# Mutating a minibinder against a DUF1893 domain-containing protein

Target, a DUF1893 domain-containing protein: MVLDLEIAKKVLKEKNFSLVIVNSGKIIFESKNEGISDFLKAVENYGEELKGSSVADSVVGKAIAMLCRYAKVKAVYALMISEKGAEALRKGKIFFEFEEIVPAILNKKKDGICPFEKLVLNLEDEEESYKKIKEFLKSLLPEKFNGPTGI

Starting minibinder: MKIDLTEADRDAIDRAVLRITDRVTDKYYESDSEEEKEYYYEQFKRVNRAWAAIMKASMEKEN

All structures and binding outcomes here were computed, and none was measured.

## D11E

D11E had a predicted consequence for complex formation: a loss. Binder D11, on helix 1, had formed a salt bridge with target K93, and the mutant could not be placed reliably on the target. Glutamate keeps the charge but adds a methylene, so the pairing may depend on reach. The starting design remained the parent, the best so far and the base for the next mutation.

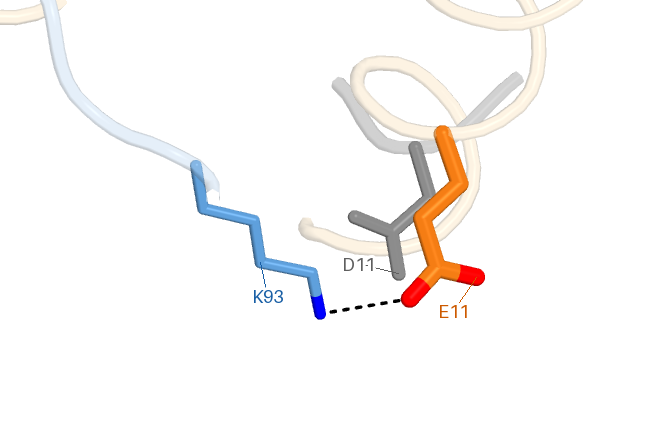
D11E beside target K93, with the old side chain gray, the new one orange and target residues blue. Each close-up shows one of several predicted models, with close polar atoms joined by dashes; the discussion ignores those that don't recur across predictions.

## K56L/M59V

K56L/M59V impaired predicted binding and was dropped. On binder helix 2, K56 had formed salt bridges with target E6 and E97, and both K56 and M59 had rested against target F95. The mutant's placement was uncertain. Leucine cannot pair with acids and valine has less reach than methionine, so either change could have been responsible.

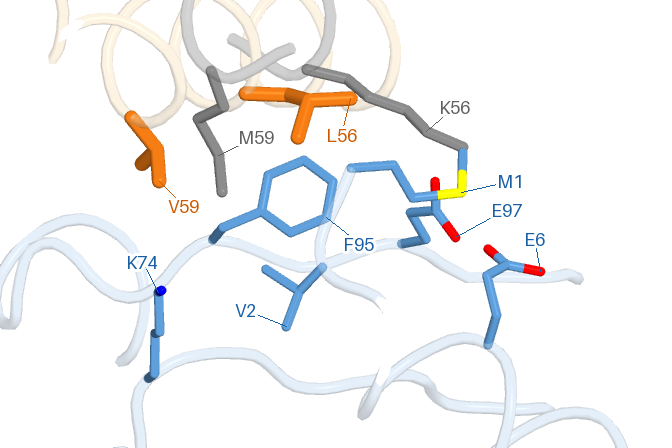
K56L/M59V with target E6, F95, E97 and nearby residues.

## L18F/T25K/W51L/I54L

Next came L18F/T25K/W51L/I54L, which tended to worsen modeled binding. In the parent, L18 lay across target E87, R90 and K91, T25 hydrogen-bonded to target E83, and W51 covered target R90, F95 and F96. Binder I54 had no lasting contact. Losing the broad tryptophan ring was a plausible cost, but with no trustworthy complex the mutations could not be told apart. None was kept.

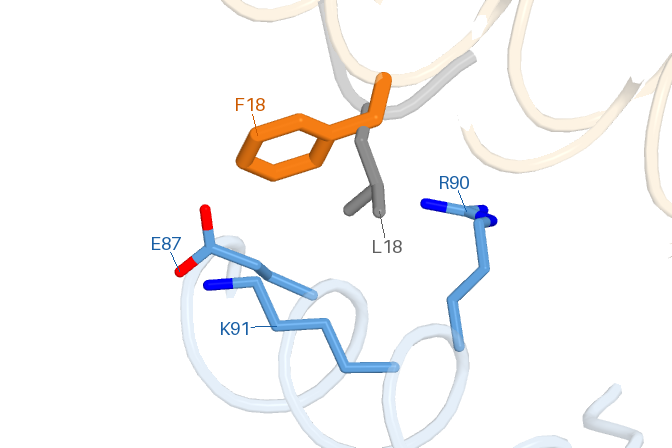
L18F laid onto the parent's pose, near target E87, R90 and K91.

## L18A/Y41F

L18A/Y41F was expected to weaken binding, and the parent stayed. No dependable binding mode emerged. Alanine removed most of the binder side chain that had met target E87, R90 and K91. Phenylalanine preserved the ring that had touched target P103, but lacked the hydroxyl that suited Y41 to hydrogen bonding with the backbone of target I101. Either loss might have mattered.

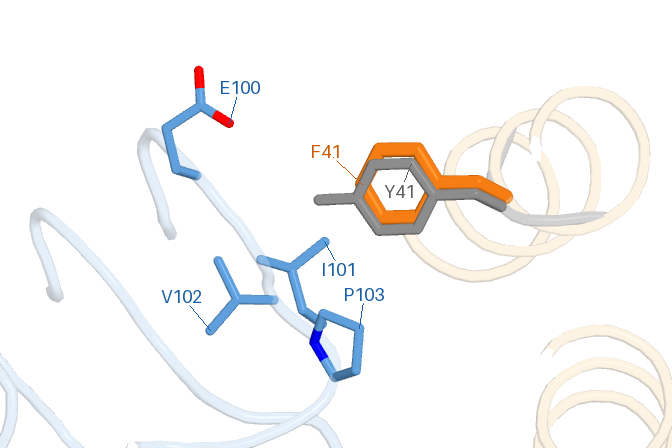
Y41F laid onto the parent's pose, beside target E100, I101, V102 and P103.

## F44Y

When F44Y was modeled, the complex was stabilized, and this design became the parent. Both the old and new rings on binder helix 2 sat against target E83 and I101, so the contacts did not explain the gain. Tyrosine may suit this mixed surface by offering a ring to the isoleucine and a polar tip near the glutamate, although no hydrogen bond from it appeared in this model.

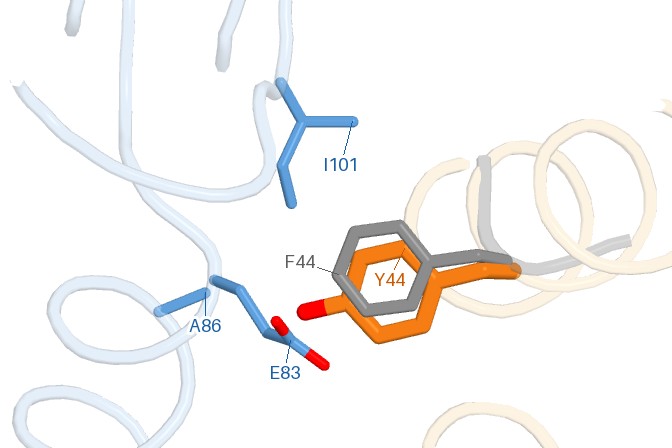
F44Y with target E83, A86 and I101.

## L18F/Y29F/K37Q/W51Y

The calculations indicated that L18F/Y29F/K37Q/W51Y strongly disfavored complex formation, so it was discarded. In the parent, Y29 hydrogen-bonded to target E83, K37 had no regular partner, and L18 and W51 both met target R90. The mutant found no convincing placement. Like the earlier design containing L18F, it enlarged position 18 while shrinking position 51, which cast suspicion on those sites without isolating either.

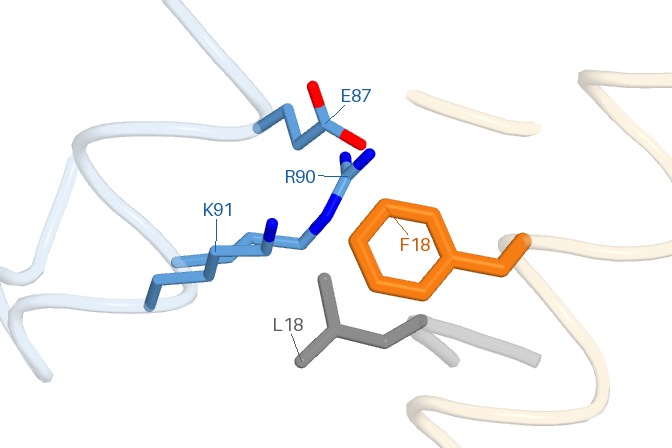
L18F near target E87, R90 and K91.

## K45F/M59F

For K45F/M59F, the predicted effect on complex formation was a gain, and both mutations were carried forward. Binder K45 had touched only target I101, whereas F45 also reached target F98, which binder R49 stopped contacting. At position 59, phenylalanine kept methionine's contact with target F95 but lost the one with target V2. Aromatic rings are reasonable partners for these hydrophobic strand residues, though the benefit could not be assigned to one mutation.

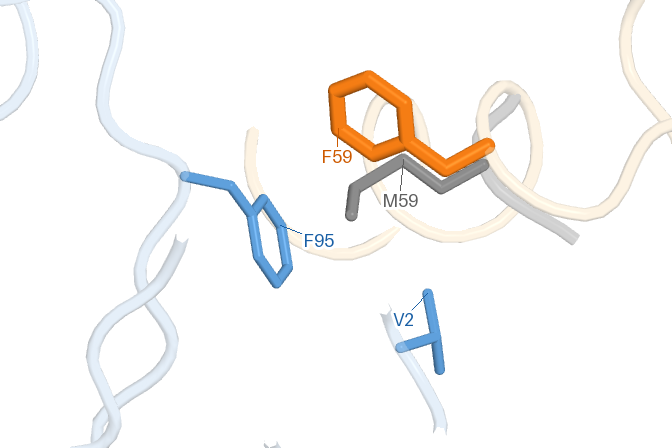
M59F with target V2 and F95.

## R15E/V24L/T25V/Y29F

R15E/V24L/T25V/Y29F improved predicted binding and became the parent. Binder T25 and Y29 both gave up hydrogen bonds to target E83. V25 still leaned on that glutamate, and F29 now met target P103. Positions 15 and 24 made no consistent contact before or after. Elsewhere, binder L18 picked up contact with target E87, while binder Y41 lost its nonpolar contact with target I101.

Those hydrogen bonds were evidently dispensable in this combination. A ring against proline may have compensated, but no mutation here was tested alone.

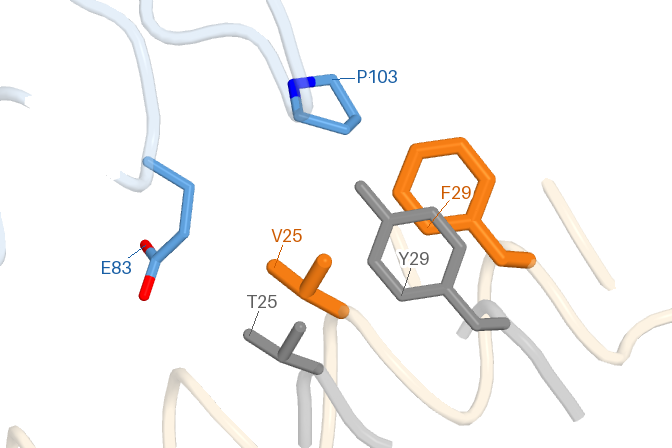
Y29F and T25V with target E83 and P103.

## D14N/E60K

D14N/E60K worsened modeled binding sharply and was set aside. Binder D14 had formed a salt bridge with target K93, and E60, in the loop after helix 2, had touched target V2. Asparagine removed a negative charge and lysine reversed another. With the mutant's position unresolved, there were no new contacts to show why it fared so poorly.

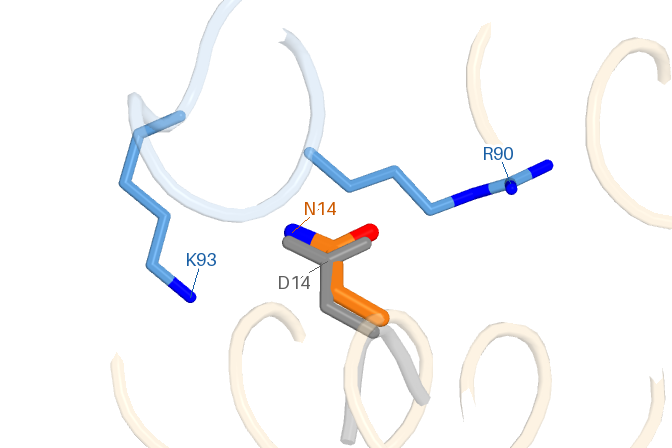
D14N laid onto the parent's pose, near target R90 and K93.

## R46A

R46A was expected to leave binding about as it was. Neither arginine nor alanine at this helix 2 position held a contact with the target, consistent with a side chain that contributes little directly. The parent kept R46.

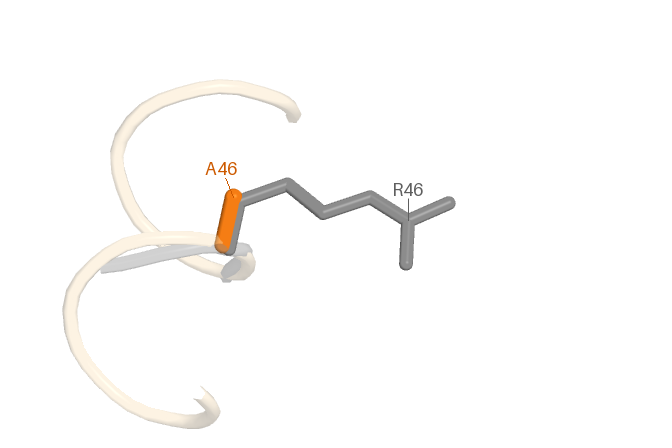
R46A, with no target residue close enough to be drawn.

## E15R/W51Y

When E15R/W51Y was modeled, the complex was greatly destabilized, and the parent was retained. The mutant had no well-defined placement. Binder position 15 had not been touching the target, and arginine had been present there in earlier parents, making W51Y the likelier cause. Tyrosine is aromatic, but its smaller ring may not span target R90, F95 and F96 as tryptophan did.

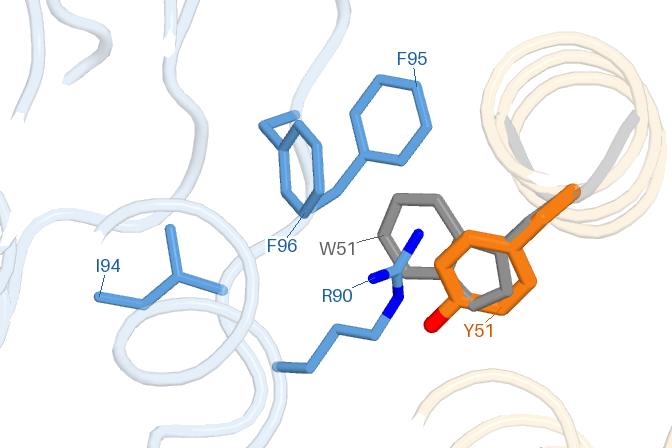
W51Y laid onto the parent's pose, with target R90, I94, F95 and F96.

## V17A/Y44S

By calculation, V17A/Y44S heavily disfavored complex formation and was not kept. Binder A17 still touched target R90, as valine had. In this parent, Y44 hydrogen-bonded to target E83 while its ring lay against target E83 and I101. Serine preserved the hydrogen bond but lost the ring's contacts. This suggested that a hydroxyl alone was insufficient at position 44, although the smaller side chain at 17 may also have contributed.

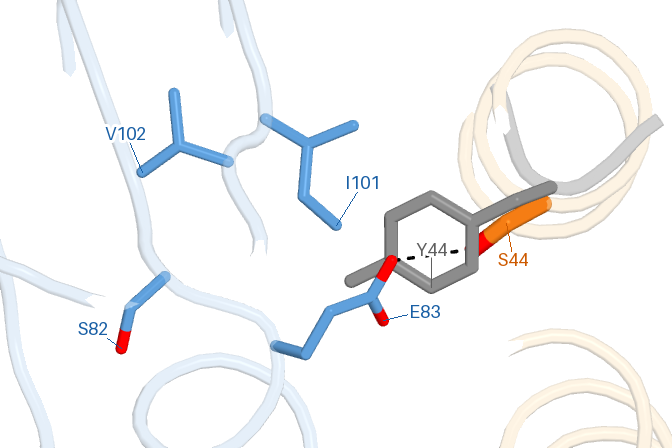
Y44S with target S82, E83, I101 and V102.

## L18I/V25H

L18I/V25H made little predicted difference to complex formation, so the parent stood. Binder I18 kept leucine's contacts with target R90 and K91 but lost target E87. H25 stayed against target E83 and added a hydrogen bond to it, while binder Y41 regained nonpolar contact with target I101. Gains and losses may have canceled, or both mutations may simply have been tolerated.

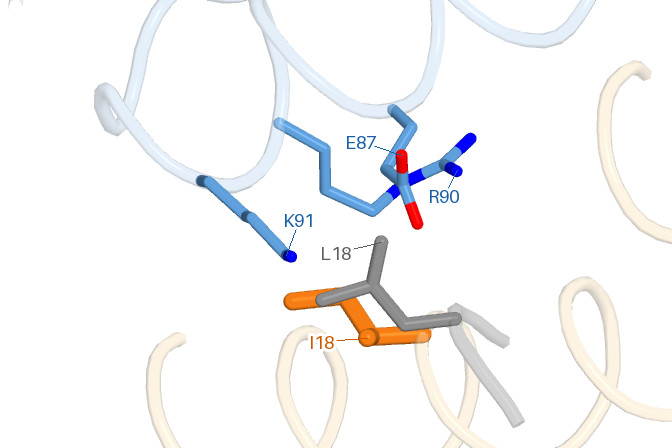
L18I with target E87, R90 and K91.

## D11E/V25Q/W51L/F59R

D11E/V25Q/W51L/F59R severely impaired predicted binding and was discarded, with no reliable complex to inspect. It altered the binder's salt bridge to target K93, its contact with target E83, and the rings flanking target F95. Arginine also put a charge where F59 had met the hydrophobic target residues M1 and F95. D11E had already been unfavorable alone, but the other mutations' shares could not be separated.

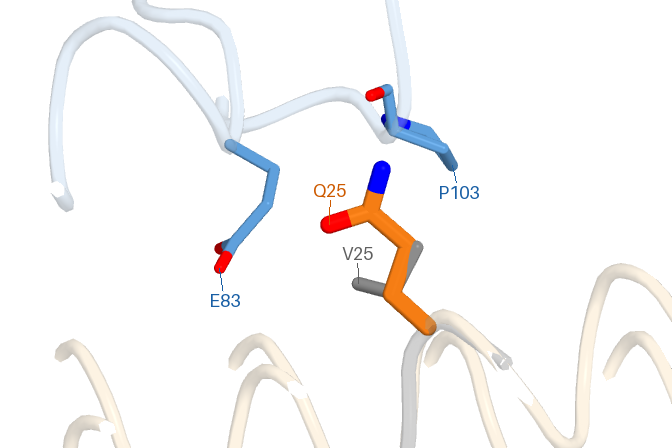
V25Q laid onto the parent's pose, near target E83 and P103.

## D14N/R46A/E60K

Then came D14N/R46A/E60K, which tended to improve modeled binding and became the parent. Binder N14 traded aspartate's salt bridge with target K93 for a hydrogen bond to the backbone of target R90, something a neutral amide can readily donate. K60 lost the contact with target V2, A46 stayed off the interface, and binder T21 gained a hydrogen bond to target E83.

On the same parent, D14N/E60K had been much worse and R46A roughly neutral. R46A might have offset the added positive charge, but the contacts did not explain the reversal, so I would treat this gain as specific to the combination.

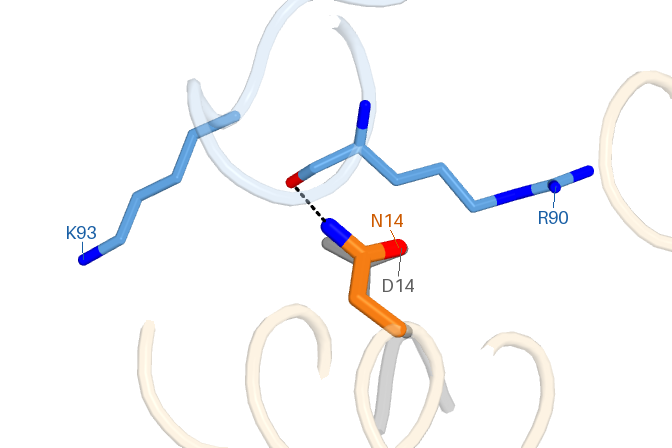
D14N with target R90 and K93.

## D22E/V25L

D22E/V25L was expected to weaken binding substantially and was dropped. Binder D22 already sat near the like-charged target E87, and V25 lay against target E83 and P103. The mutant could not be positioned with any certainty. A longer acid might have increased the repulsion, or leucine might have fit poorly. Size alone was an unlikely explanation at 25, since histidine had been tolerated there alongside L18I.

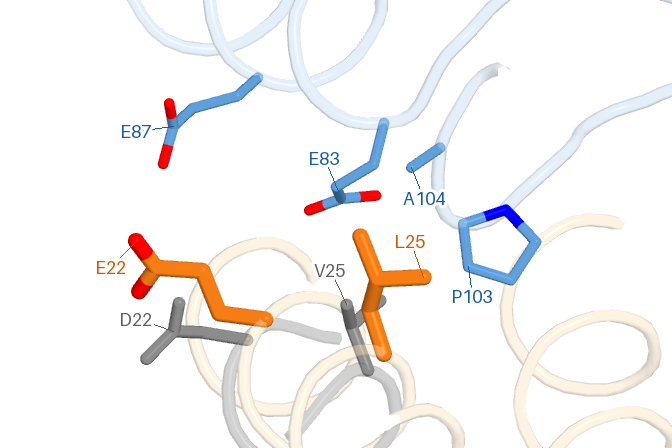
V25L and D22E laid onto the parent's pose, with target E83, E87, P103 and A104.

## L18V

When L18V was modeled, the complex was destabilized, so leucine stayed. Binder V18 touched target E87 and R90 just as L18 had, and binder N14 even gained a contact with target R90. The list of partners therefore did not account for the loss. Shorter valine probably covered the aliphatic stems of these charged side chains less fully, which would fit the earlier tolerance of leucine-sized isoleucine.

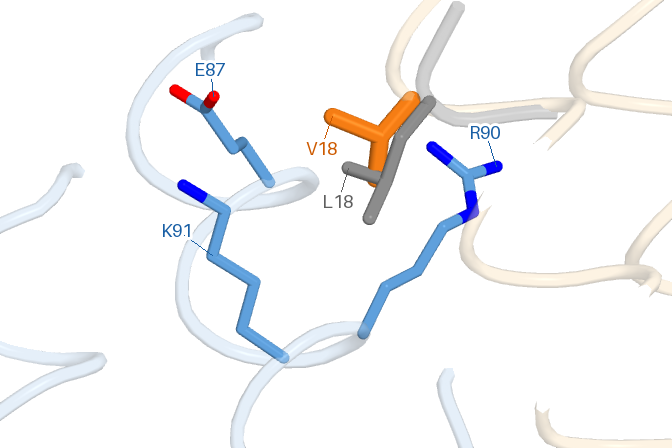
L18V with target E87, R90 and K91.

## N14L/L18A/T21A/Y28N

The calculations showed N14L/L18A/T21A/Y28N markedly disfavoring complex formation, and the parent was kept. No credible binding mode was found. The mutations removed the binder groups that had hydrogen-bonded to the target R90 backbone (N14) and to target E83 (T21). They also shrank the side chains against target E87 and R90 (L18) and target P103 (Y28). Losses along helix 1 probably accumulated, but their individual weights were unknown.

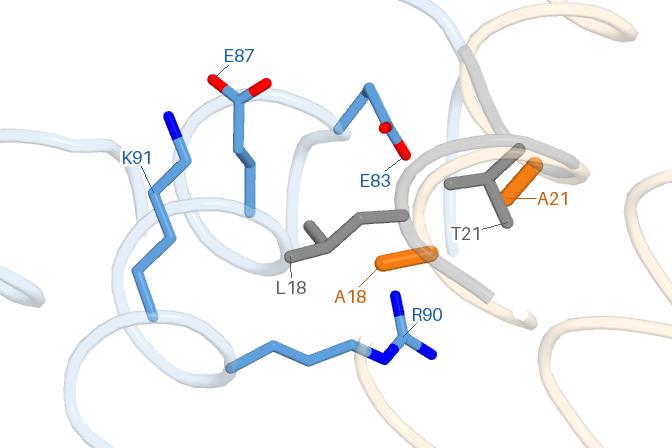
L18A and T21A laid onto the parent's pose, with target E83, E87, R90 and K91.

## The final design

The best design overall came from D14N/R46A/E60K and also carried F44Y, K45F/M59F and R15E/V24L/T25V/Y29F. It was predicted to bind far better than the start, with a confidently modeled interface.

Final sequence: MKIDLTEADRDAINEAVLRITDRLVDKYFESDSEEEKEYYYEQYFAVNRAWAAIMKASFKKEN

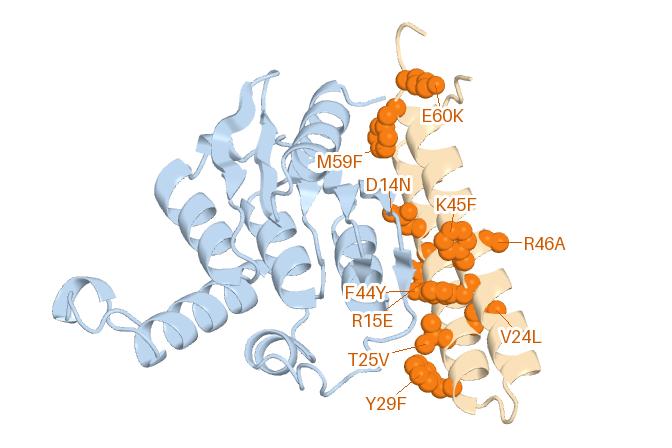
The whole final complex, with the target pale blue, the binder pale orange and side chains that differ from the start as orange spheres.

## What this target wants from a binder

The predictions favor aromatic side chains along binder helix 2. Y44 lay against target E83, I101 and P103, F45 against target F98 and I101, W51 against target R90, F95 and F96, and F59 against target M1 and F95. Of these, only Y44 had its benefit isolated. Every design replacing W51 fared worse, though always with other mutations present.

On helix 1, they favor a leucine-sized aliphatic residue at 18, against target E87 and R90. Valine worked at 25, with the rings of Y28 and F29 beside target P103.

The favored polar contacts were salt bridges from binder D11 to target K93 and from binder K56 to target E6 and E97. Hydrogen bonds ran from binder Y41 to the target I101 backbone, from binder N14 and N48 to target R90, and from binder T21 and Y44 to target E83. Most were never tested individually, and N14 was favorable only together with A46 and K60.

The predictions argue most directly against lengthening D11 to glutamate or shortening L18 to valine. Combined mutations also caution against shrinking W51 or Y44, removing the charge of K56, putting valine or arginine at 59, or extending the acid at 22 near target E87.